The binder covered a largely hydrophobic surface of a bacterial cupin domain-containing protein, made up of a face of β-strands, the adjoining loops and a short helix near the N-terminus. The binder, a 94-residue miniprotein, met this surface mainly with its first two helices and the loop between them. All structures and outcomes described here were computed, and none was confirmed by experiment.

Target sequence: MSERDVFPDFIRALPMVDSPLASLRGWMLQTGQALAMFYEIPDGVDVPEHAHGAQWGVVLEGSIDFTIGGETRTYGRGDAYFVPDDVAHSAVIHPGYVGIDVFADADRYRPREED

Starting binder sequence: RRMSAEEKLDYLEGLAELFVKARREGAFGSEEVARRFGRAFFRALLILIVMSEPEELVDAVLDEFRRRLRRRFPPEELEAFEEEYEEVKRRRRR

Predicted structure:
């Protein structure tokens, strides 16, 4: 089994996210009142500053420079981050990032439409 | 390509450990927020089992996931998991 495949097929079978960020590949699982996202971002991406309901995440591979409430920290493999409700945040996601985010806003993202 | 049930449970147990570690380190700032995100995250892990196992095996794999977590983590770290486990099982009965 390749060390490069962090997400197995049963996760990759989930609906993919419809994202304006072209390099963001994500699989979505809506759990009722929350949204889990499984991200693979091989080319990296800069995420502009924004705010929404609270968010928790963890880095599985690679790294992210996350600015939360004006404070920038780098999170690597095994590190977790938490963005409190309505706190402004932005990120520099480095190439090779693999991670999981849980969003309190169940409608934070929408799946790609197939029609 | 396809994982066995054991490989899937090893993977999901590893994800559960990441959440528990974050909670132990105070990532959420409050117990209330930690429980909310624990419920969301553990529900996602349970749903991944339900969606990816053959219907006749789902309950057995859910039961084994619970047994693995209970062996690994003390009960106070599994309250959110146990709530979601019971809810998933309840919805599957009948």

## Step 1: position 22

Serine in place of Ala22, in the binder's first helix, likely favored complex formation. Alanine had rested against the target's Trp56. Serine kept that contact and added a hydrogen bond to the tryptophan, which plausibly explained the gain at little cost in bulk. This variant became the best design so far.

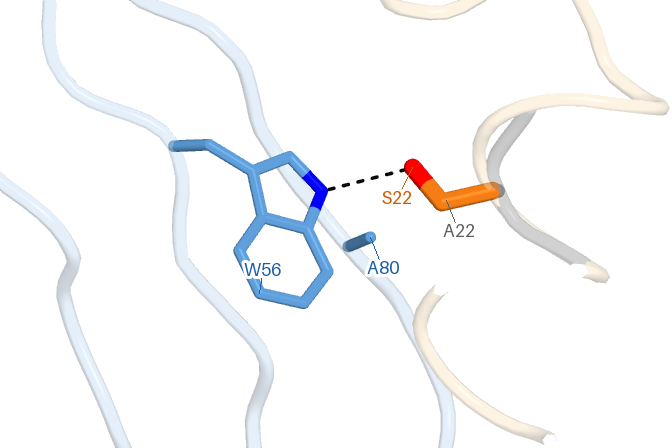
Serine in place of Ala22 near the target's Trp56 and Ala80, with the old side chain gray, the new one orange and target residues blue. Here and below, any dashes link polar atoms that lie close in one sampled model; the text counts only contacts that most of the models share.

## Step 2: positions 37 and 53

With tyrosine in place of Phe37 and glutamine in place of Glu53, the binder's predicted hold on the target was weaker. Phe37, in the second helix, had lain against the target's Ala54, Gln55, Trp56, Phe82 and Val102. Tyrosine kept these neighbors and hydrogen-bonded to the backbone of Ala54, while loop position 53 made no lasting contact in either form. The contacts did not explain the loss, and both changes were dropped.

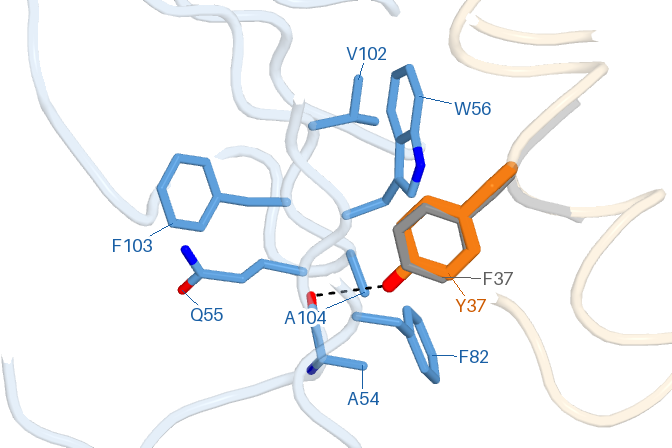
Tyrosine in place of Phe37 among the target's Ala54, Trp56, Phe82 and Val102.

## Step 3: positions 40 and 48

According to the prediction, methionine in place of Ala40 and glutamine in place of Leu48 made the binder worse at holding the target. Both lay in the second helix. Methionine reached the target's Ala34, Val102 and Ala104, where alanine had made only glancing contact. Glutamine kept leucine's target neighbors, Phe10, Ile11, Leu14 and Leu29, but set a polar amide among them. That mismatch may have been the cost, although the paired changes could not be separated. Neither was kept.

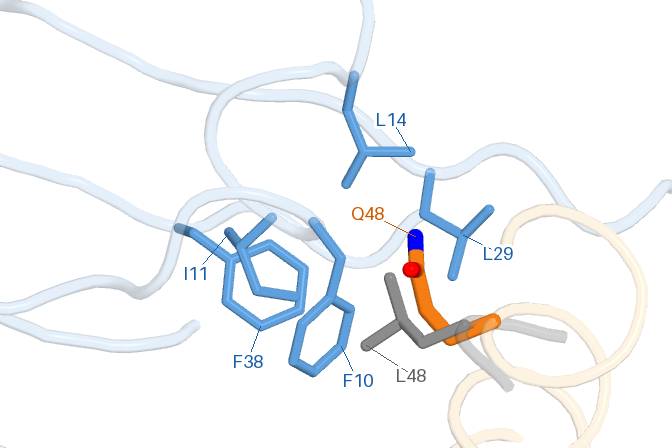
Glutamine in place of Leu48 beside the target's Phe10, Ile11, Leu14 and Leu29.

## Step 4: positions 18 and 48

Lysine in place of Leu18, together with isoleucine in place of Leu48, likely left complex formation unaffected. In the first helix, lysine retained the contact with the target's Val58 and extended to Leu60, presumably through its hydrocarbon stem. Isoleucine lost the target's Leu14 but kept that patch nonpolar. The best design so far remained unchanged.

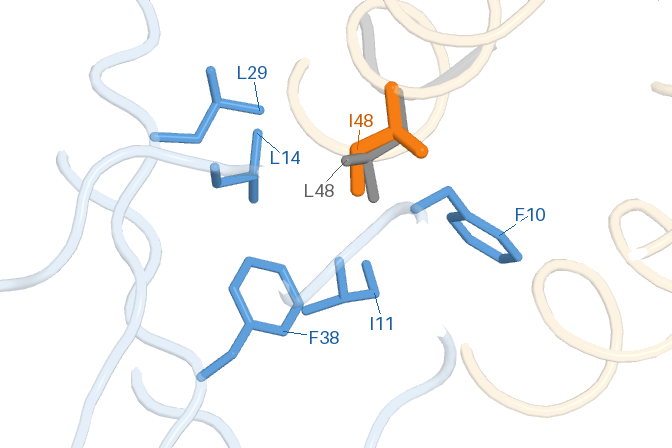
Isoleucine in place of Leu48 near the target's Phe10, Ile11, Leu14 and Leu29.

## Step 5: positions 28 and 37

In the variant with valine in place of Phe28 and leucine in place of Phe37, the modelled hold was far weaker. Both rings had pressed against the target's Trp56 and Phe82. Valine, in the loop between the helices, reached only Trp56, and leucine touched only Phe82 and Ala104. Dismantling this aromatic cluster probably caused the large loss, though each change's share was unknown. Both were discarded.

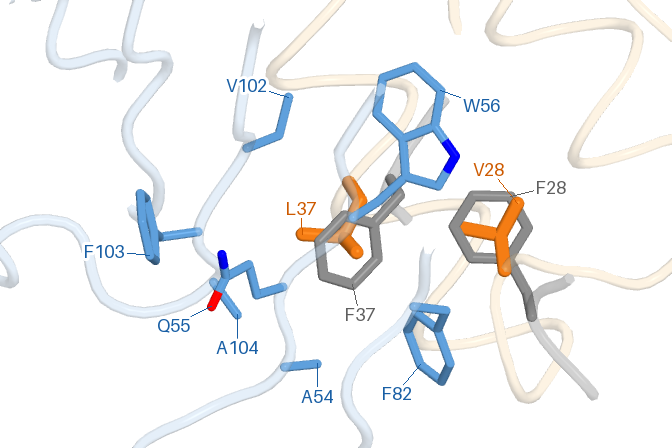
Valine in place of Phe28 and leucine in place of Phe37 around the target's Trp56 and Phe82.

## Step 6: position 41

By the prediction, threonine in place of Phe41 made the binder no better or worse at holding the target. The ring had reached from the second helix to the target's Trp56 and Val102, which threonine only grazed. This aromatic contact therefore seemed dispensable, but with no gain the change was set aside.

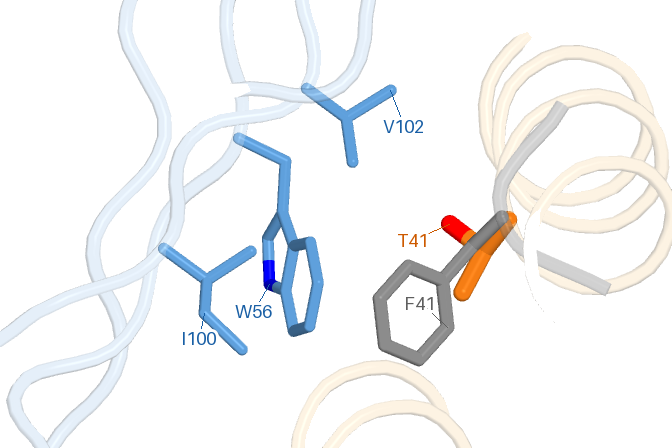
Threonine in place of Phe41 near the target's Trp56, Ile100 and Val102.

## Step 7: position 37

Tyrosine in place of Phe37, this time alone, likely disfavored complex formation. It retained phenylalanine's contacts and hydrogen-bonded to the target backbone at Ala54 and Ala104, while the binder's Ile47 lost touch with the target's Thr31. This change was thus sufficient for a loss like that in step 2. The new bonds may not have repaid the cost of burying a hydroxyl in a site already well filled. Phenylalanine stayed.

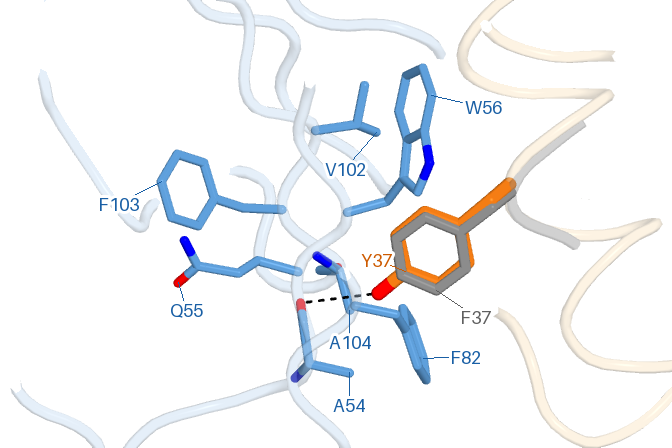
Tyrosine in place of Phe37 beside the target's Ala54, Trp56, Phe82 and Ala104.

## Step 8: positions 1 and 27

With serine in place of Arg1 and valine in place of Ala27, the computed hold was stronger. The binder's Arg1, paired with the target's Asp9 in the starting model, lay near the like-charged target Arg4 in the best design so far. Serine made no steady contact. In the loop, alanine had only brushed the target's Phe82, whereas valine settled against Ala80 and Tyr81.

The binder's Lys21 also gained a hydrogen bond to the target's Gly78 backbone, while its Leu15 lost the target's Ile100. Reduced repulsion, fuller packing or both could have accounted for the gain, and both changes were carried forward.

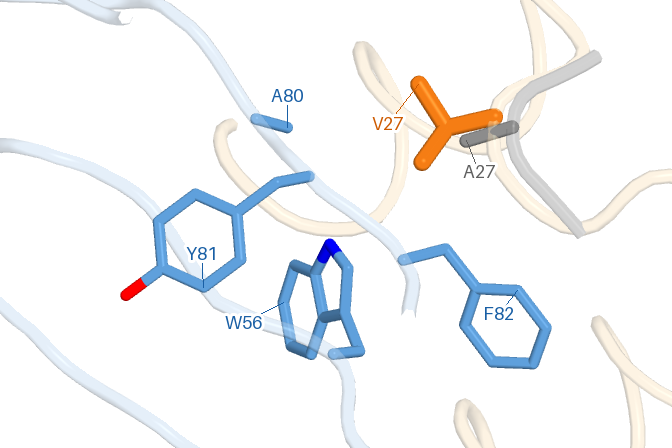
Valine in place of Ala27 near the target's Ala80, Tyr81 and Phe82.

## Step 9: position 44

According to the prediction, threonine in place of Ala44 left the binder about as good at holding the target. Alanine, in the second helix, had skimmed the target's Leu29, Thr31 and Ala36, whereas threonine lay against Ala36 and Phe38. Filling this space apparently added little, and alanine was retained.

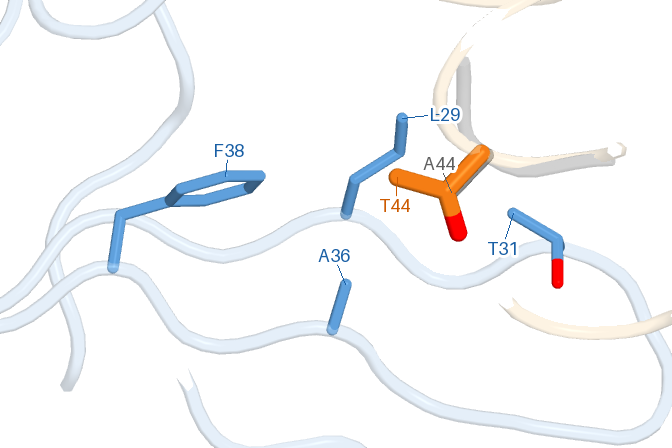
Threonine in place of Ala44 near the target's Leu29, Ala36 and Phe38.

## Step 10: positions 29 and 47

Proline in place of Gly29 and leucine in place of Ile47 likely left complex formation much as it was. Proline gave the binder's loop a new contact with the target's Phe82. Leucine sat more loosely than isoleucine over the target's Leu29 and Thr31, although the binder's Met51 now reached that Leu29. The effects may have been small or offsetting, and neither change was adopted.

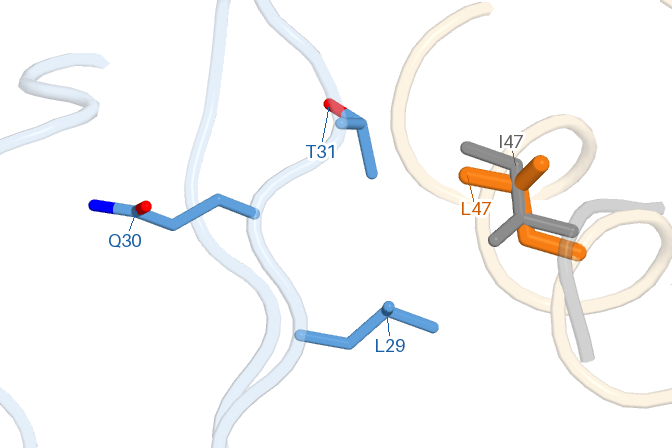
Leucine in place of Ile47 beside the target's Leu29, Gln30 and Thr31.

## Step 11: positions 22 and 48

In the variant with glycine in place of Ser22 and glutamate in place of Leu48, the predicted hold was much weaker. Glycine gave up both the hydrogen bond and the packing with the target's Trp56, and might also have loosened the helix. Glutamate lost the target's Leu29 and put a charge against Phe10, Ile11 and Leu14, where shedding its water would be costly. Either change could have contributed, and both were rejected.

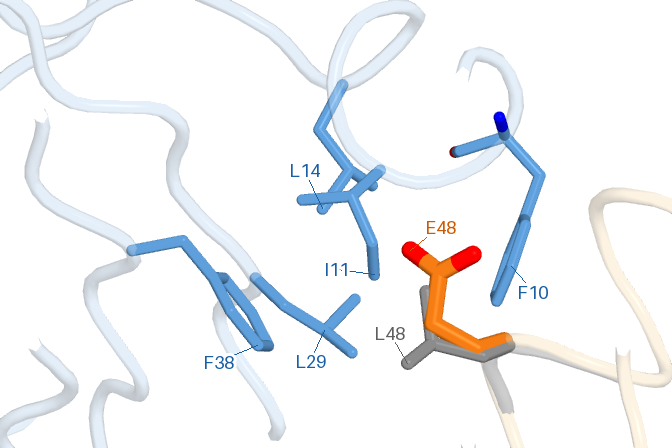
Glutamate in place of Leu48 among the target's Phe10, Ile11, Leu14 and Leu29.

## Step 12: positions 40 and 43

Leucine in place of both Ala40 and Arg43 was predicted to make the binder neither better nor worse at holding the target. Leu40 met the target's Gln33, Ala34 and Ala104. Leu43 touched the target's Thr31 and Gln33 but lacked arginine's hydrogen bond to the Thr31 backbone. Elsewhere, the binder's Arg36 formed a salt bridge with the target's Asp85. These exchanges seemed to balance, and the pair was not kept.

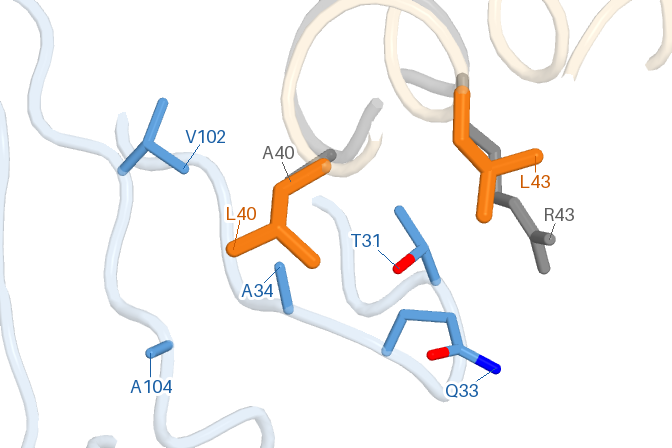
Leucine in place of Ala40 and of Arg43 near the target's Thr31, Gln33, Ala34 and Ala104.

## Step 13: positions 12 and 44

Tyrosine in place of Leu12, with histidine in place of Ala44, likely had little effect on complex formation. Tyrosine, in the first helix, touched the target's Phe10 as leucine had. Histidine packed more extensively than alanine and hydrogen-bonded to the target backbone at Leu29 and Ala34. However, the binder's Ile47 and Leu48 lost the target's Thr31 and Phe10, respectively, perhaps cancelling any benefit. Neither change was retained.

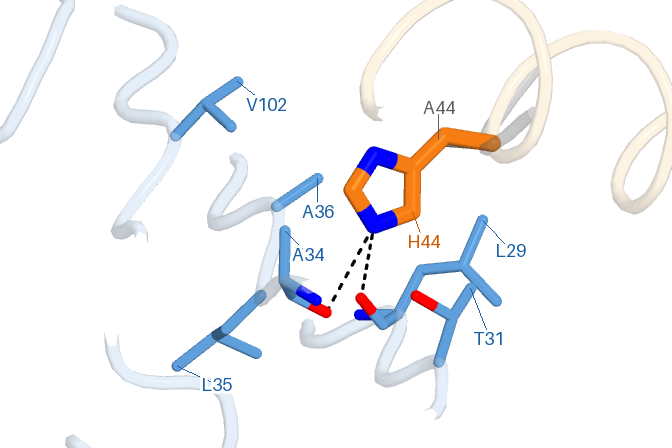
Histidine in place of Ala44 beside the target's Leu29, Ala34, Leu35 and Ala36.

## Step 14: position 52

With leucine in place of Ser52, the modelled hold was essentially unchanged. At the end of the second helix, either residue touched the target's Phe10, but with leucine present the binder's Leu48 no longer did. The larger side chain seemed to redistribute the packing without improving it, so serine remained.

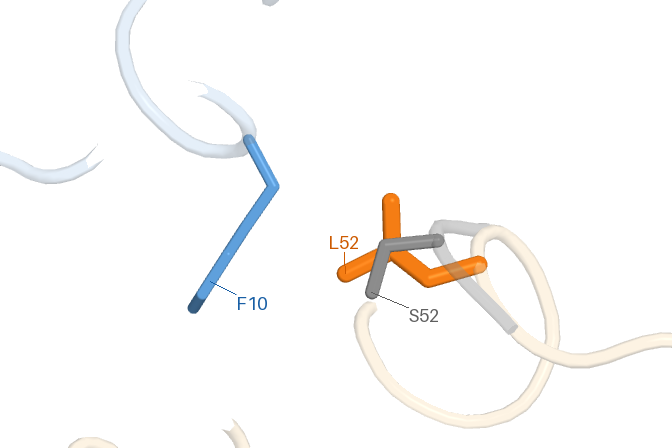
Leucine in place of Ser52 next to the target's Phe10.

## Step 15: position 29

According to the prediction, proline in place of Gly29, on its own, left the binder no better or worse at holding the target. Unlike glycine, it met the target's Phe82, and the binder's Val27 now did too. Further covering a ring already contacted by the binder's Phe28, Val33 and Phe37 apparently offered little. The change was not adopted.

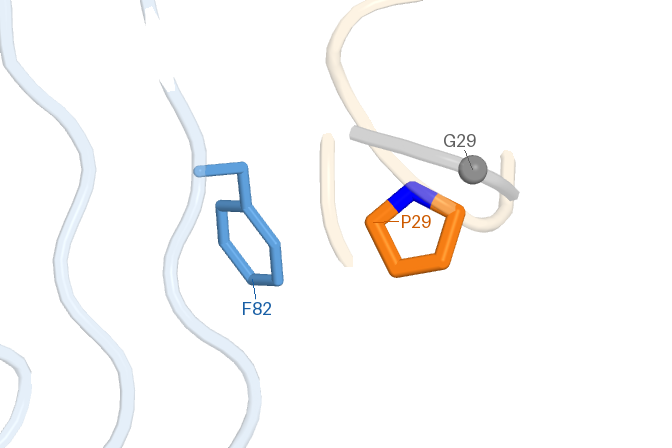
Proline in place of Gly29 next to the target's Phe82.

## Step 16: positions 1 and 19

Glycine in place of Ser1 and tyrosine in place of Phe19 likely left complex formation unaffected. Glycine only brushed the target's Asp9, and tyrosine preserved the first helix's ring contact with the target's Trp56. A hydroxyl thus appeared tolerable at this position, but neither change was carried forward.

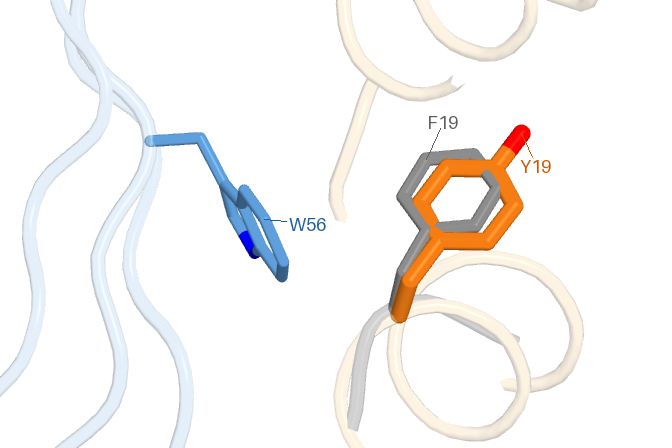
Tyrosine in place of Phe19 beside the target's Trp56.

## The resulting design and what the target favored

The best design overall came from step 8 and carried serine in place of Arg1, serine in place of Ala22 and valine in place of Ala27. Its interface was confidently modelled, and its predicted hold was far stronger than that of the starting binder.

Final binder sequence: SRMSAEEKLDYLEGLAELFVKSRREGVFGSEEVARRFGRAFFRALLILIVMSEPEELVDAVLDEFRRRLRRRFPPEELEAFEEEYEEVKRRRRR

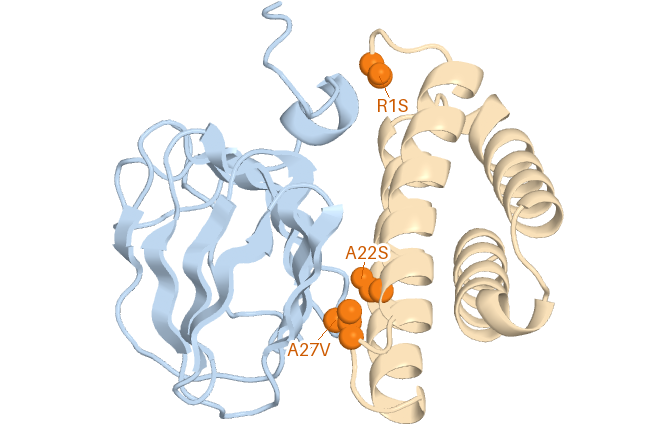
The whole final complex, with the target pale blue, the binder pale orange and the side chains that differ from the start as orange spheres.

The predictions favored a binder that covered two hydrophobic patches. Around the target's Trp56 and Phe82, they preferred phenylalanine at binder position 37 and, on the evidence of a paired change, at 28. Serine at 22 suited the tryptophan as a small hydrogen-bonding partner. Valine at 27, against the target's Ala80 and Tyr81, was favored together with removal of the N-terminal arginine. At the patch formed by the target's Phe10, Ile11, Leu14 and Leu29, binder position 48 appeared to need a nonpolar residue such as leucine or isoleucine.

Binder positions 41, 44 and 52 tolerated other side chains, and extra contacts or hydrogen bonds did not guarantee a predicted gain. The predictions argued against tyrosine at 37 and against shrinking the rings at 28 and 37 together. Less certainly, since each was tested alongside another change, they also disfavored glycine at 22 and a polar or charged side chain at 48.